Biochemist: What surface of the target does the binder cover?

Structural biologist: A mostly helical face of a DUF7674 family protein from Lactococcus taiwanensis, mixing aromatic side chains with charged ones. The binder is a helical minibinder of 73 residues. The structures and outcomes here are all computational, predicted by a model rather than measured in an assay.

Biochemist: We start from these sequences.

Target: MINYDNANYVLINKFPKMREIYLEDEDYYEDLPYLFYESEFTPYIMKLIDTNSITQLKEVFEFIEKLLEMGDERLRTLVGVSVVESLFFENKFMENFEELSKLMGKHTLMEFHQCTDFKNRIENEQKK

Binder: RRARRLLRFARRVLERTGDDAVRTPARRLLFVVRFYVRYAPRDPATAPDLLPLAEFWYGALQAAEEEEEEKEQ

The two are predicted to dock like this:
């Protein structure tokens, strides 16, 4: 079962580097999954992009898709905020979005489209 | 700056709330503040227009939190 309450657990069981980081500050991260995903998992993803680590990026986006598809609403919000929206504001990520989108499932793509839609709404309202 | 305090505040609300009514305005506030931090320095004429939007979502978040507290009493 995948939900918000075990979000940190499912992440560290899937990715050994994340487990290593988590265990160094377990008391700090255990009640702060937004912080852990944003401050550690998203930079890990950006590192994989920097090193063109395609196989590992496929694993990452399969994991993200599974959380969005099978997680509870609170977990989907966690992923949407701490991972998707964080990546959306990374220039280097968005510069490569066409290629990276080929690794994404439909739930992940929908999250990125929602970010674009909301950004466009903000920009259009400012013109008025 | 005030924007960074709003970022930390919205994130802390998201960490602690189990209430969808609180989570939605918190997520929207966070997005608007991230948008402001990212883009306002490049277009200063845009920055004043983003503050009312951030204040709107901050108010919505506070109202949702008050409603959540009343339910818990």
């Amino acid at each position: 079962m995948i939900n918000y309450d075990n979000a940190n657990y499912v992440l560290i069981n899937k990715f050994p580097k994340m487990r290593e980081i988590y265990l160094e500050d377990e008391d700090y991260y255990e009640d702060l999954p937004y912080l852990f995903y944003e401050s550690e998992f998203t930079p890990y993803i950006m590192k994989l992009i920097d090193t063109n680590s395609i196989t590992q990026l496929k694993e990452v986006f399969e994991f993200i898709e599974k959380l969005l598809e099978m997680g509870d609403e609170r977990l989907r919000t966690l992923v949407g905020v701490s991972v998707v929206e964080s990546l959306f504001f990374e220039n280097k990520f968005m510069e490569n979005f066409e290629e990276l989108s080929k690794l994404m499932g439909k739930h992940t793509l929908m999250e990125f489209h929602q970010c674009t839609d909301f950004k466009n709404r903000i920009e259009n309202e400012q013109k008025k | 700056r005030r924007a960074r305090r709003l970022l930390r505040f919205a994130r802390r609300v998201l960490e602690r709330t189990g209430d969808d009514a609180v989570r939605t305005p918190a997520r929207r506030l966070l997005f608007v503040v991230r948008f402001y931090v990212r883009y306002a320095p490049r277009d200063p004429a845009t920055a004043p227009d983003l503050l009312p939007l951030a204040e709107f979502w901050y108010g919505a978040l506070q109202a949702a939190e008050e409603e959540e507290e009343e339910k818990e009493q």

What does binder phenylalanine 35 to methionine do?

Structural biologist: The calculation favors it, so this mutant becomes the parent. In the binder's second helix, methionine touches the same target residues as the ring: Phe89, Lys119, Ile122 and Glu123. A flexible chain may fit better, though the contacts don't show why.

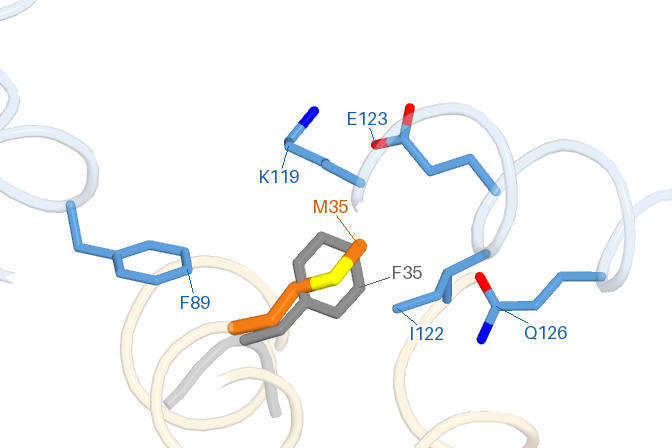
Phenylalanine 35 to methionine near target Phe89, Lys119 and Ile122, with the old side chain gray, the new orange and target residues blue. In every panel, a dashed line is a polar contact in that particular model; the text goes by what most predictions agree on, which may be fewer bonds.

Biochemist: And glutamate 15 to alanine, in the first helix?

Structural biologist: That is expected to hurt, and the parent stays. Binder Glu15 lies against target Leu32, Pro33 and Tyr34, and hydrogen bonds to the backbone of Tyr34 and Leu35. Alanine keeps only the Tyr34 contact and a main-chain bond to target Arg74. The carboxylate probably anchors this end of the binder.

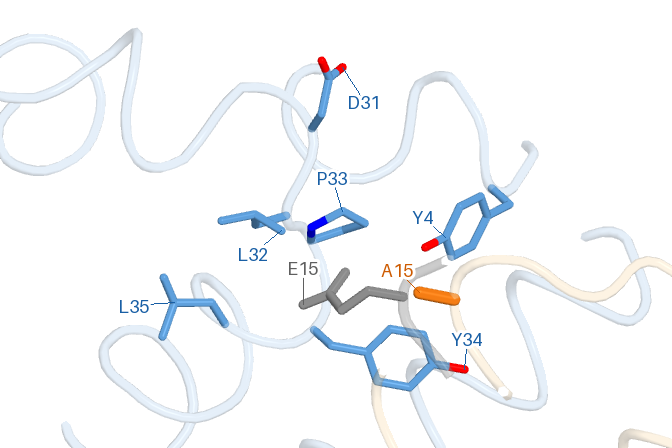
Glutamate 15 to alanine beside target Leu32, Pro33, Tyr34 and Leu35.

Biochemist: What about phenylalanine 31 to leucine?

Structural biologist: The mutant is far less likely to bind, by the model, and is dropped. Binder Phe31, in the second helix, nestles among target Glu85, Phe88, Phe89, Cys115, Phe118, Lys119 and Ile122. Leucine yields no reliable complex to inspect, but presumably cannot fill this aromatic pocket.

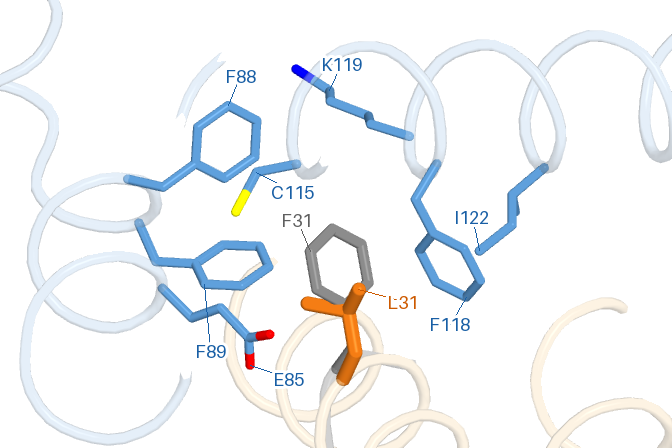
Phenylalanine 31 to leucine among target Phe88, Phe89, Phe118 and Ile122.

Biochemist: One turn along, arginine 34 to valine?

Structural biologist: It is strongly disfavored by the calculation, so arginine stays. Binder Arg34 forms salt bridges with target Glu38 and Glu85, and hydrogen bonds to Ser86 and the Val81 backbone. The mutant cannot be placed with confidence, but valine has neither the charge nor the donors for that network.

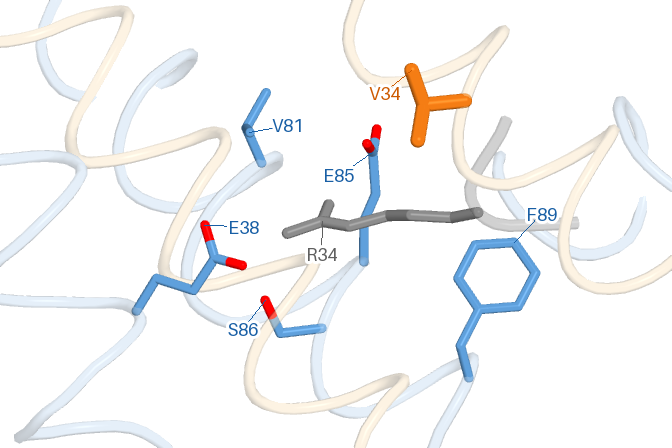
Arginine 34 to valine, overlaid on the parent's pose, near target Glu38, Glu85 and Ser86.

Biochemist: Suppose we combine glutamate 15 to glutamine with leucine 53 to threonine.

Structural biologist: The pair is expected to hurt and is not kept. Binder Gln15 still touches target Leu32 and Tyr34 but loses the bonds to the Tyr34 and Leu35 backbone. In the binder's third helix, position 53 gives up target Ile122 and only grazes Gln126. Either loss could be responsible.

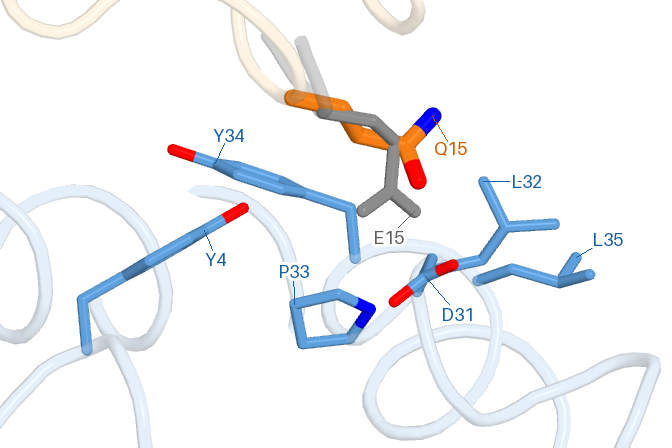
Glutamate 15 to glutamine beside target Leu32, Tyr34 and Leu35.

Biochemist: How does glutamate 15 to proline fare?

Structural biologist: Binding is much less likely, by the model, so the parent stands. Like alanine, proline keeps only target Tyr34 and the main-chain bond to Arg74. Binder Thr17 also loses its bond to that arginine, perhaps because proline distorts the end of the first helix.

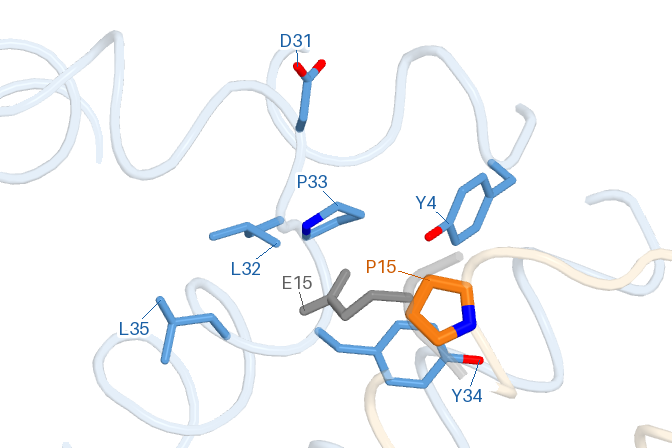
Glutamate 15 to proline beside target Pro33, Tyr34 and Leu35.

Biochemist: Take leucine 14 to alanine with aspartate 20 to asparagine.

Structural biologist: The calculation heavily disfavors this mutant, and neither substitution is kept. In the parent, binder Leu14 rests against target Tyr34 and Val81, while binder Asp20 only brushes target Glu73. Lost hydrophobic packing is a plausible cause, but the substitutions come together and leave no dependable structure.

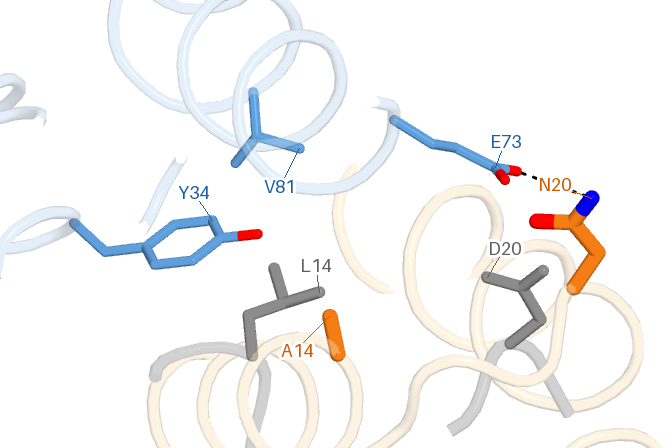
Leucine 14 to alanine and aspartate 20 to asparagine, with target Tyr34, Glu73 and Val81.

Biochemist: And aspartate 20 to serine, on its own?

Structural biologist: That is expected to help, and it gives the new parent. Early in the second helix, serine has as little contact with target Glu73 as aspartate, but binder Arg23 gains a salt bridge to that glutamate. Removing a nearby negative charge may make the pairing easier.

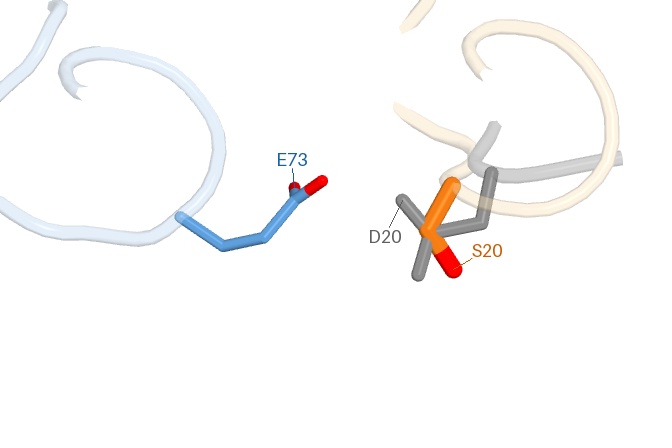
Aspartate 20 to serine near target Glu73.

Biochemist: What of arginine 38 to lysine with aspartate 49 to histidine?

Structural biologist: This mutant is more likely to bind, by the model, and both substitutions carry forward. Binder Lys38 preserves arginine's packing on target Phe89 and its hydrogen bonds to Asn91 and the Phe89 backbone. Binder His49, like aspartate, touches target Gln126. Elsewhere, binder Arg11 gains contact with target Leu35, and binder Arg34 with target Glu85. Neither substitution can be credited alone.

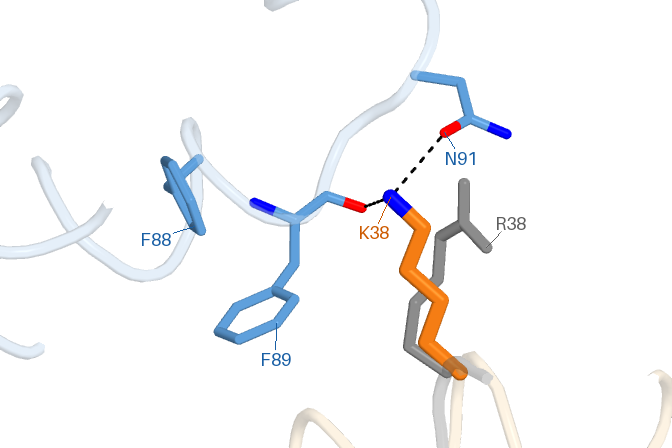
Arginine 38 to lysine beside target Phe88, Phe89 and Asn91.

Biochemist: What does glutamate 15 to alanine do in this parent?

Structural biologist: Here it is expected to hurt badly, so glutamate remains. The bonds to the target's Tyr34 and Leu35 backbone vanish again, and binder Arg11 also loses its packing against both residues. That wider loosening may explain the larger penalty.

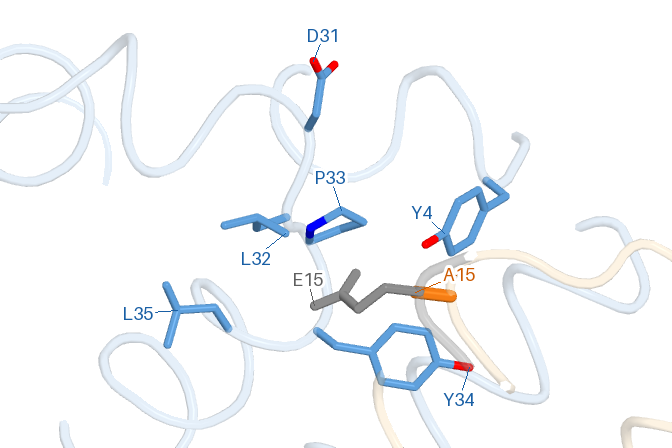
Glutamate 15 to alanine near target Tyr4, Tyr34 and Leu35.

Biochemist: How about arginine 27 to histidine?

Structural biologist: The calculation comes down strongly against it, and the parent is unchanged. From the second helix, binder Arg27 stretches across target Gly80 and Val81 to form salt bridges with Glu85 and Glu111. Histidine keeps Val81 and a hydrogen bond to Glu85. Shorter and mostly neutral, it seems unable to serve both acids.

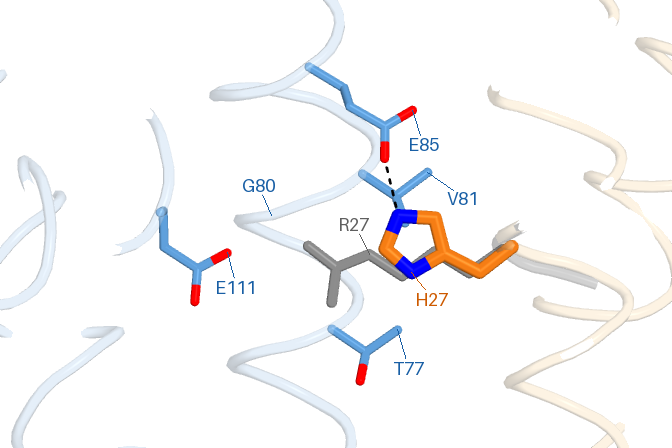
Arginine 27 to histidine near target Val81, Glu85 and Glu111.

Biochemist: And arginine 34 to phenylalanine?

Structural biologist: It is far less likely to bind, by the model, and is set aside. The ring touches target Glu38, Glu85, Ser86 and Phe89, but makes none of arginine's salt bridges or hydrogen bonds. Bulk apparently cannot replace charge between two glutamates.

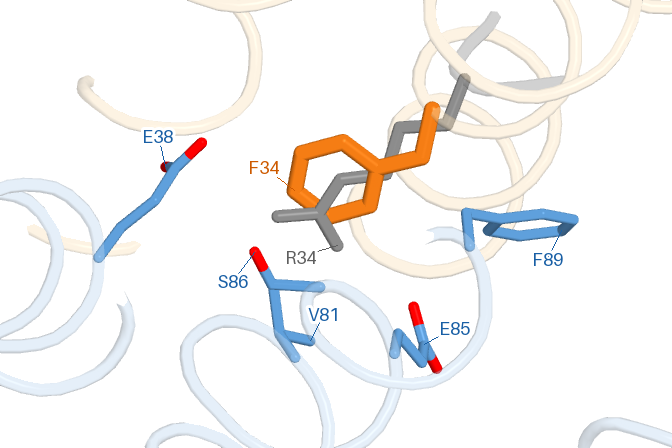
Arginine 34 to phenylalanine among target Glu38, Glu85, Ser86 and Phe89.

Biochemist: What happens with tyrosine 39 to tryptophan?

Structural biologist: It is disfavored by the calculation, so tyrosine stays. Binder Tyr39 touches target Lys119, and tryptophan adds Phe88 and Phe89. However, binder Met35 loses target Lys119, and binder Lys38 loses its bond to target Asn91. The larger ring may gain contacts at its neighbors' expense.

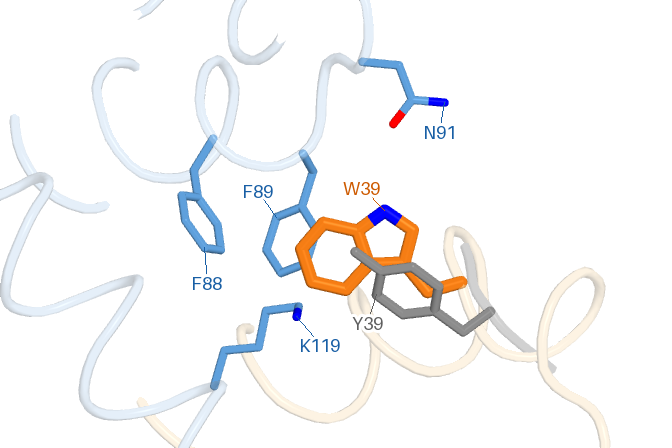
Tyrosine 39 to tryptophan near target Phe88, Phe89, Asn91 and Lys119.

Biochemist: Consider glutamate 15 to alanine with arginine 34 to aspartate.

Structural biologist: Together they are expected to hurt greatly, and we keep the parent. No trustworthy complex emerges. Alanine removes the carboxylate that bonds to the target's backbone, while aspartate would put negative charge beside target Glu38 and Glu85. Their shares of the loss cannot be separated.

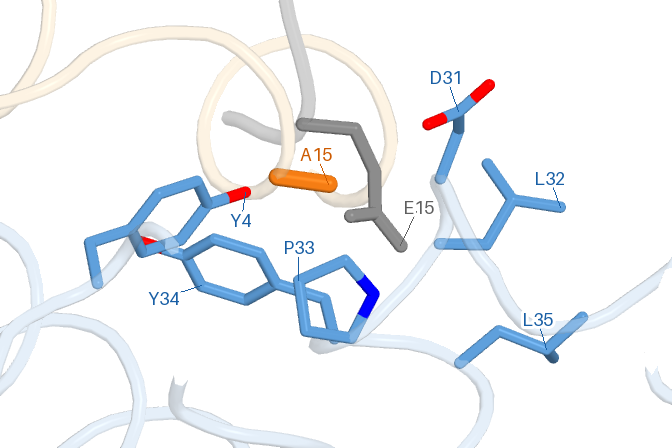
Glutamate 15 to alanine, overlaid on the parent's pose, near target Tyr34 and Leu35.

Biochemist: And arginine 11 to phenylalanine with glutamate 15 to alanine?

Structural biologist: That mutant is less likely to bind, by the model, and is not adopted. In the first helix, binder Phe11 keeps arginine's contacts with target Tyr34 and Leu35 and adds Glu38. Binder Ala15 again lacks the bonds to the target's backbone, and binder Arg34 loses its salt bridge to target Glu85. The penalty is milder than for alanine alone in this parent, so the ring may partly compensate.

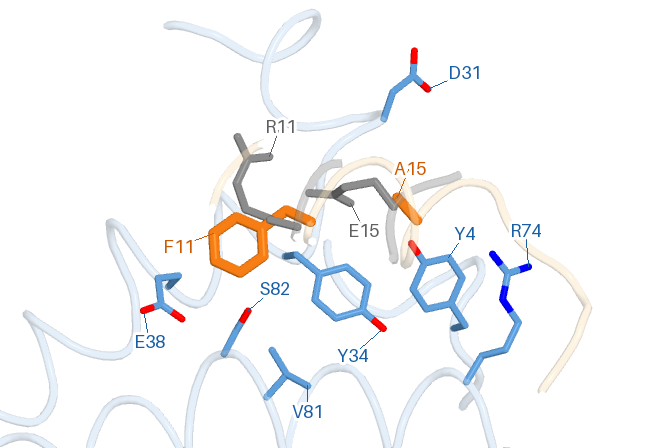
Glutamate 15 to alanine and arginine 11 to phenylalanine, near target Tyr34, Glu38 and Arg74.

Biochemist: What about glutamate 15 to alanine with arginine 27 to histidine?

Structural biologist: The calculation strongly disfavors the pair, and the parent holds. The mutant's placement is too uncertain to read contacts. Each substitution is costly alone, probably through lost bonds to the target's Tyr34 and Leu35 backbone in one case, and lost salt bridges to its Glu85 and Glu111 in the other.

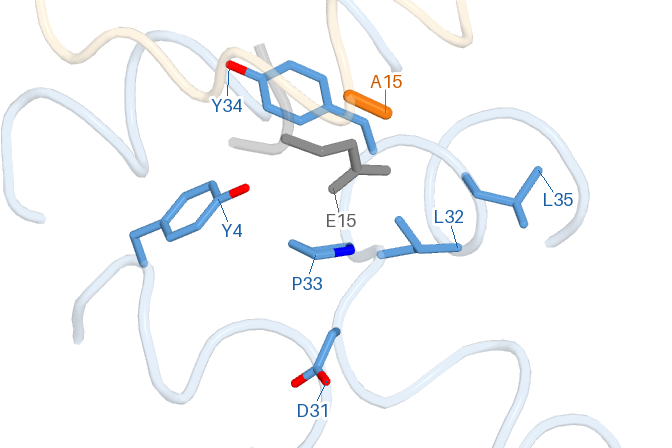
Glutamate 15 to alanine beside target Leu32, Pro33 and Tyr34.

Biochemist: How does arginine 34 to leucine do?

Structural biologist: It is expected to hurt a great deal, so arginine is retained. Leucine still touches target Glu85 and Phe89, but the salt bridges and hydrogen bonds disappear. As with valine and phenylalanine, a hydrophobic side chain seems to leave this acidic site unsatisfied.

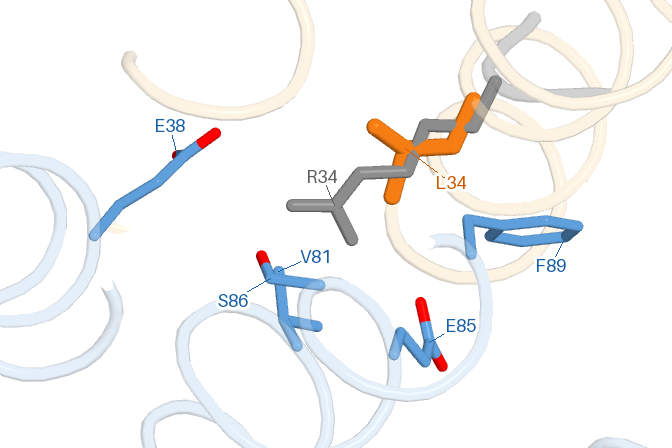
Arginine 34 to leucine near target Glu38, Glu85 and Phe89.

Biochemist: And arginine 23 to leucine with arginine 28 to asparagine?

Structural biologist: The pair is disfavored by the calculation and is not kept. Binder Arg23 forms a salt bridge with target Glu73 and lies against Arg74 and Thr77, whereas leucine just grazes Thr77. Binder Asn28 keeps arginine's contact with target Phe118. The lost bridge may outweigh any relief of repulsion from target Arg74, though neither substitution is isolated.

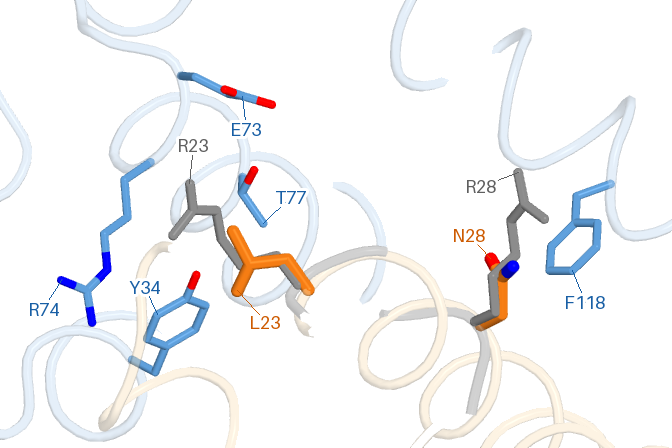
Arginine 23 to leucine and arginine 28 to asparagine, with target Glu73, Arg74, Thr77 and Phe118.

Biochemist: Which design comes out best overall?

Structural biologist: The one combining phenylalanine 35 to methionine, aspartate 20 to serine, arginine 38 to lysine and aspartate 49 to histidine. Its interface is confidently predicted, and by the model it is far more likely to bind than the starting design.

Final binder: RRARRLLRFARRVLERTGDSAVRTPARRLLFVVRMYVKYAPRDPATAPHLLPLAEFWYGALQAAEEEEEEKEQ

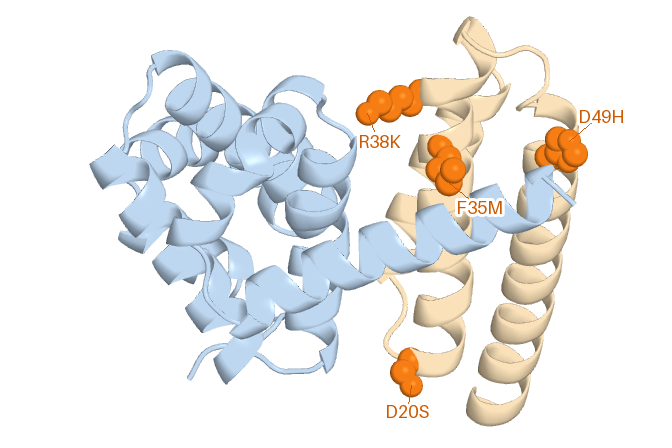
The final complex, target pale blue and binder pale orange, with side chains that differ from the start as orange spheres.

Biochemist: So what does this target want from a binder?

Structural biologist: The predictions favor phenylalanine at binder position 31, in the pocket lined by target Phe88, Phe89 and Phe118. They favor arginines at binder positions 27 and 34, reaching target Glu38, Glu85 and Glu111, and glutamate at binder position 15, bonding to the target's Tyr34 and Leu35 backbone.

Around these, they prefer methionine to phenylalanine at binder position 35, and serine to aspartate at 20. Support for the binder's Leu14, Arg23, Lys38, His49 and Leu53 is less direct, since it comes from paired substitutions. They argue against shrinking the binder's Phe31, enlarging its Tyr39, or removing the charges at 15, 27 and 34, even when the replacement still packs against the target.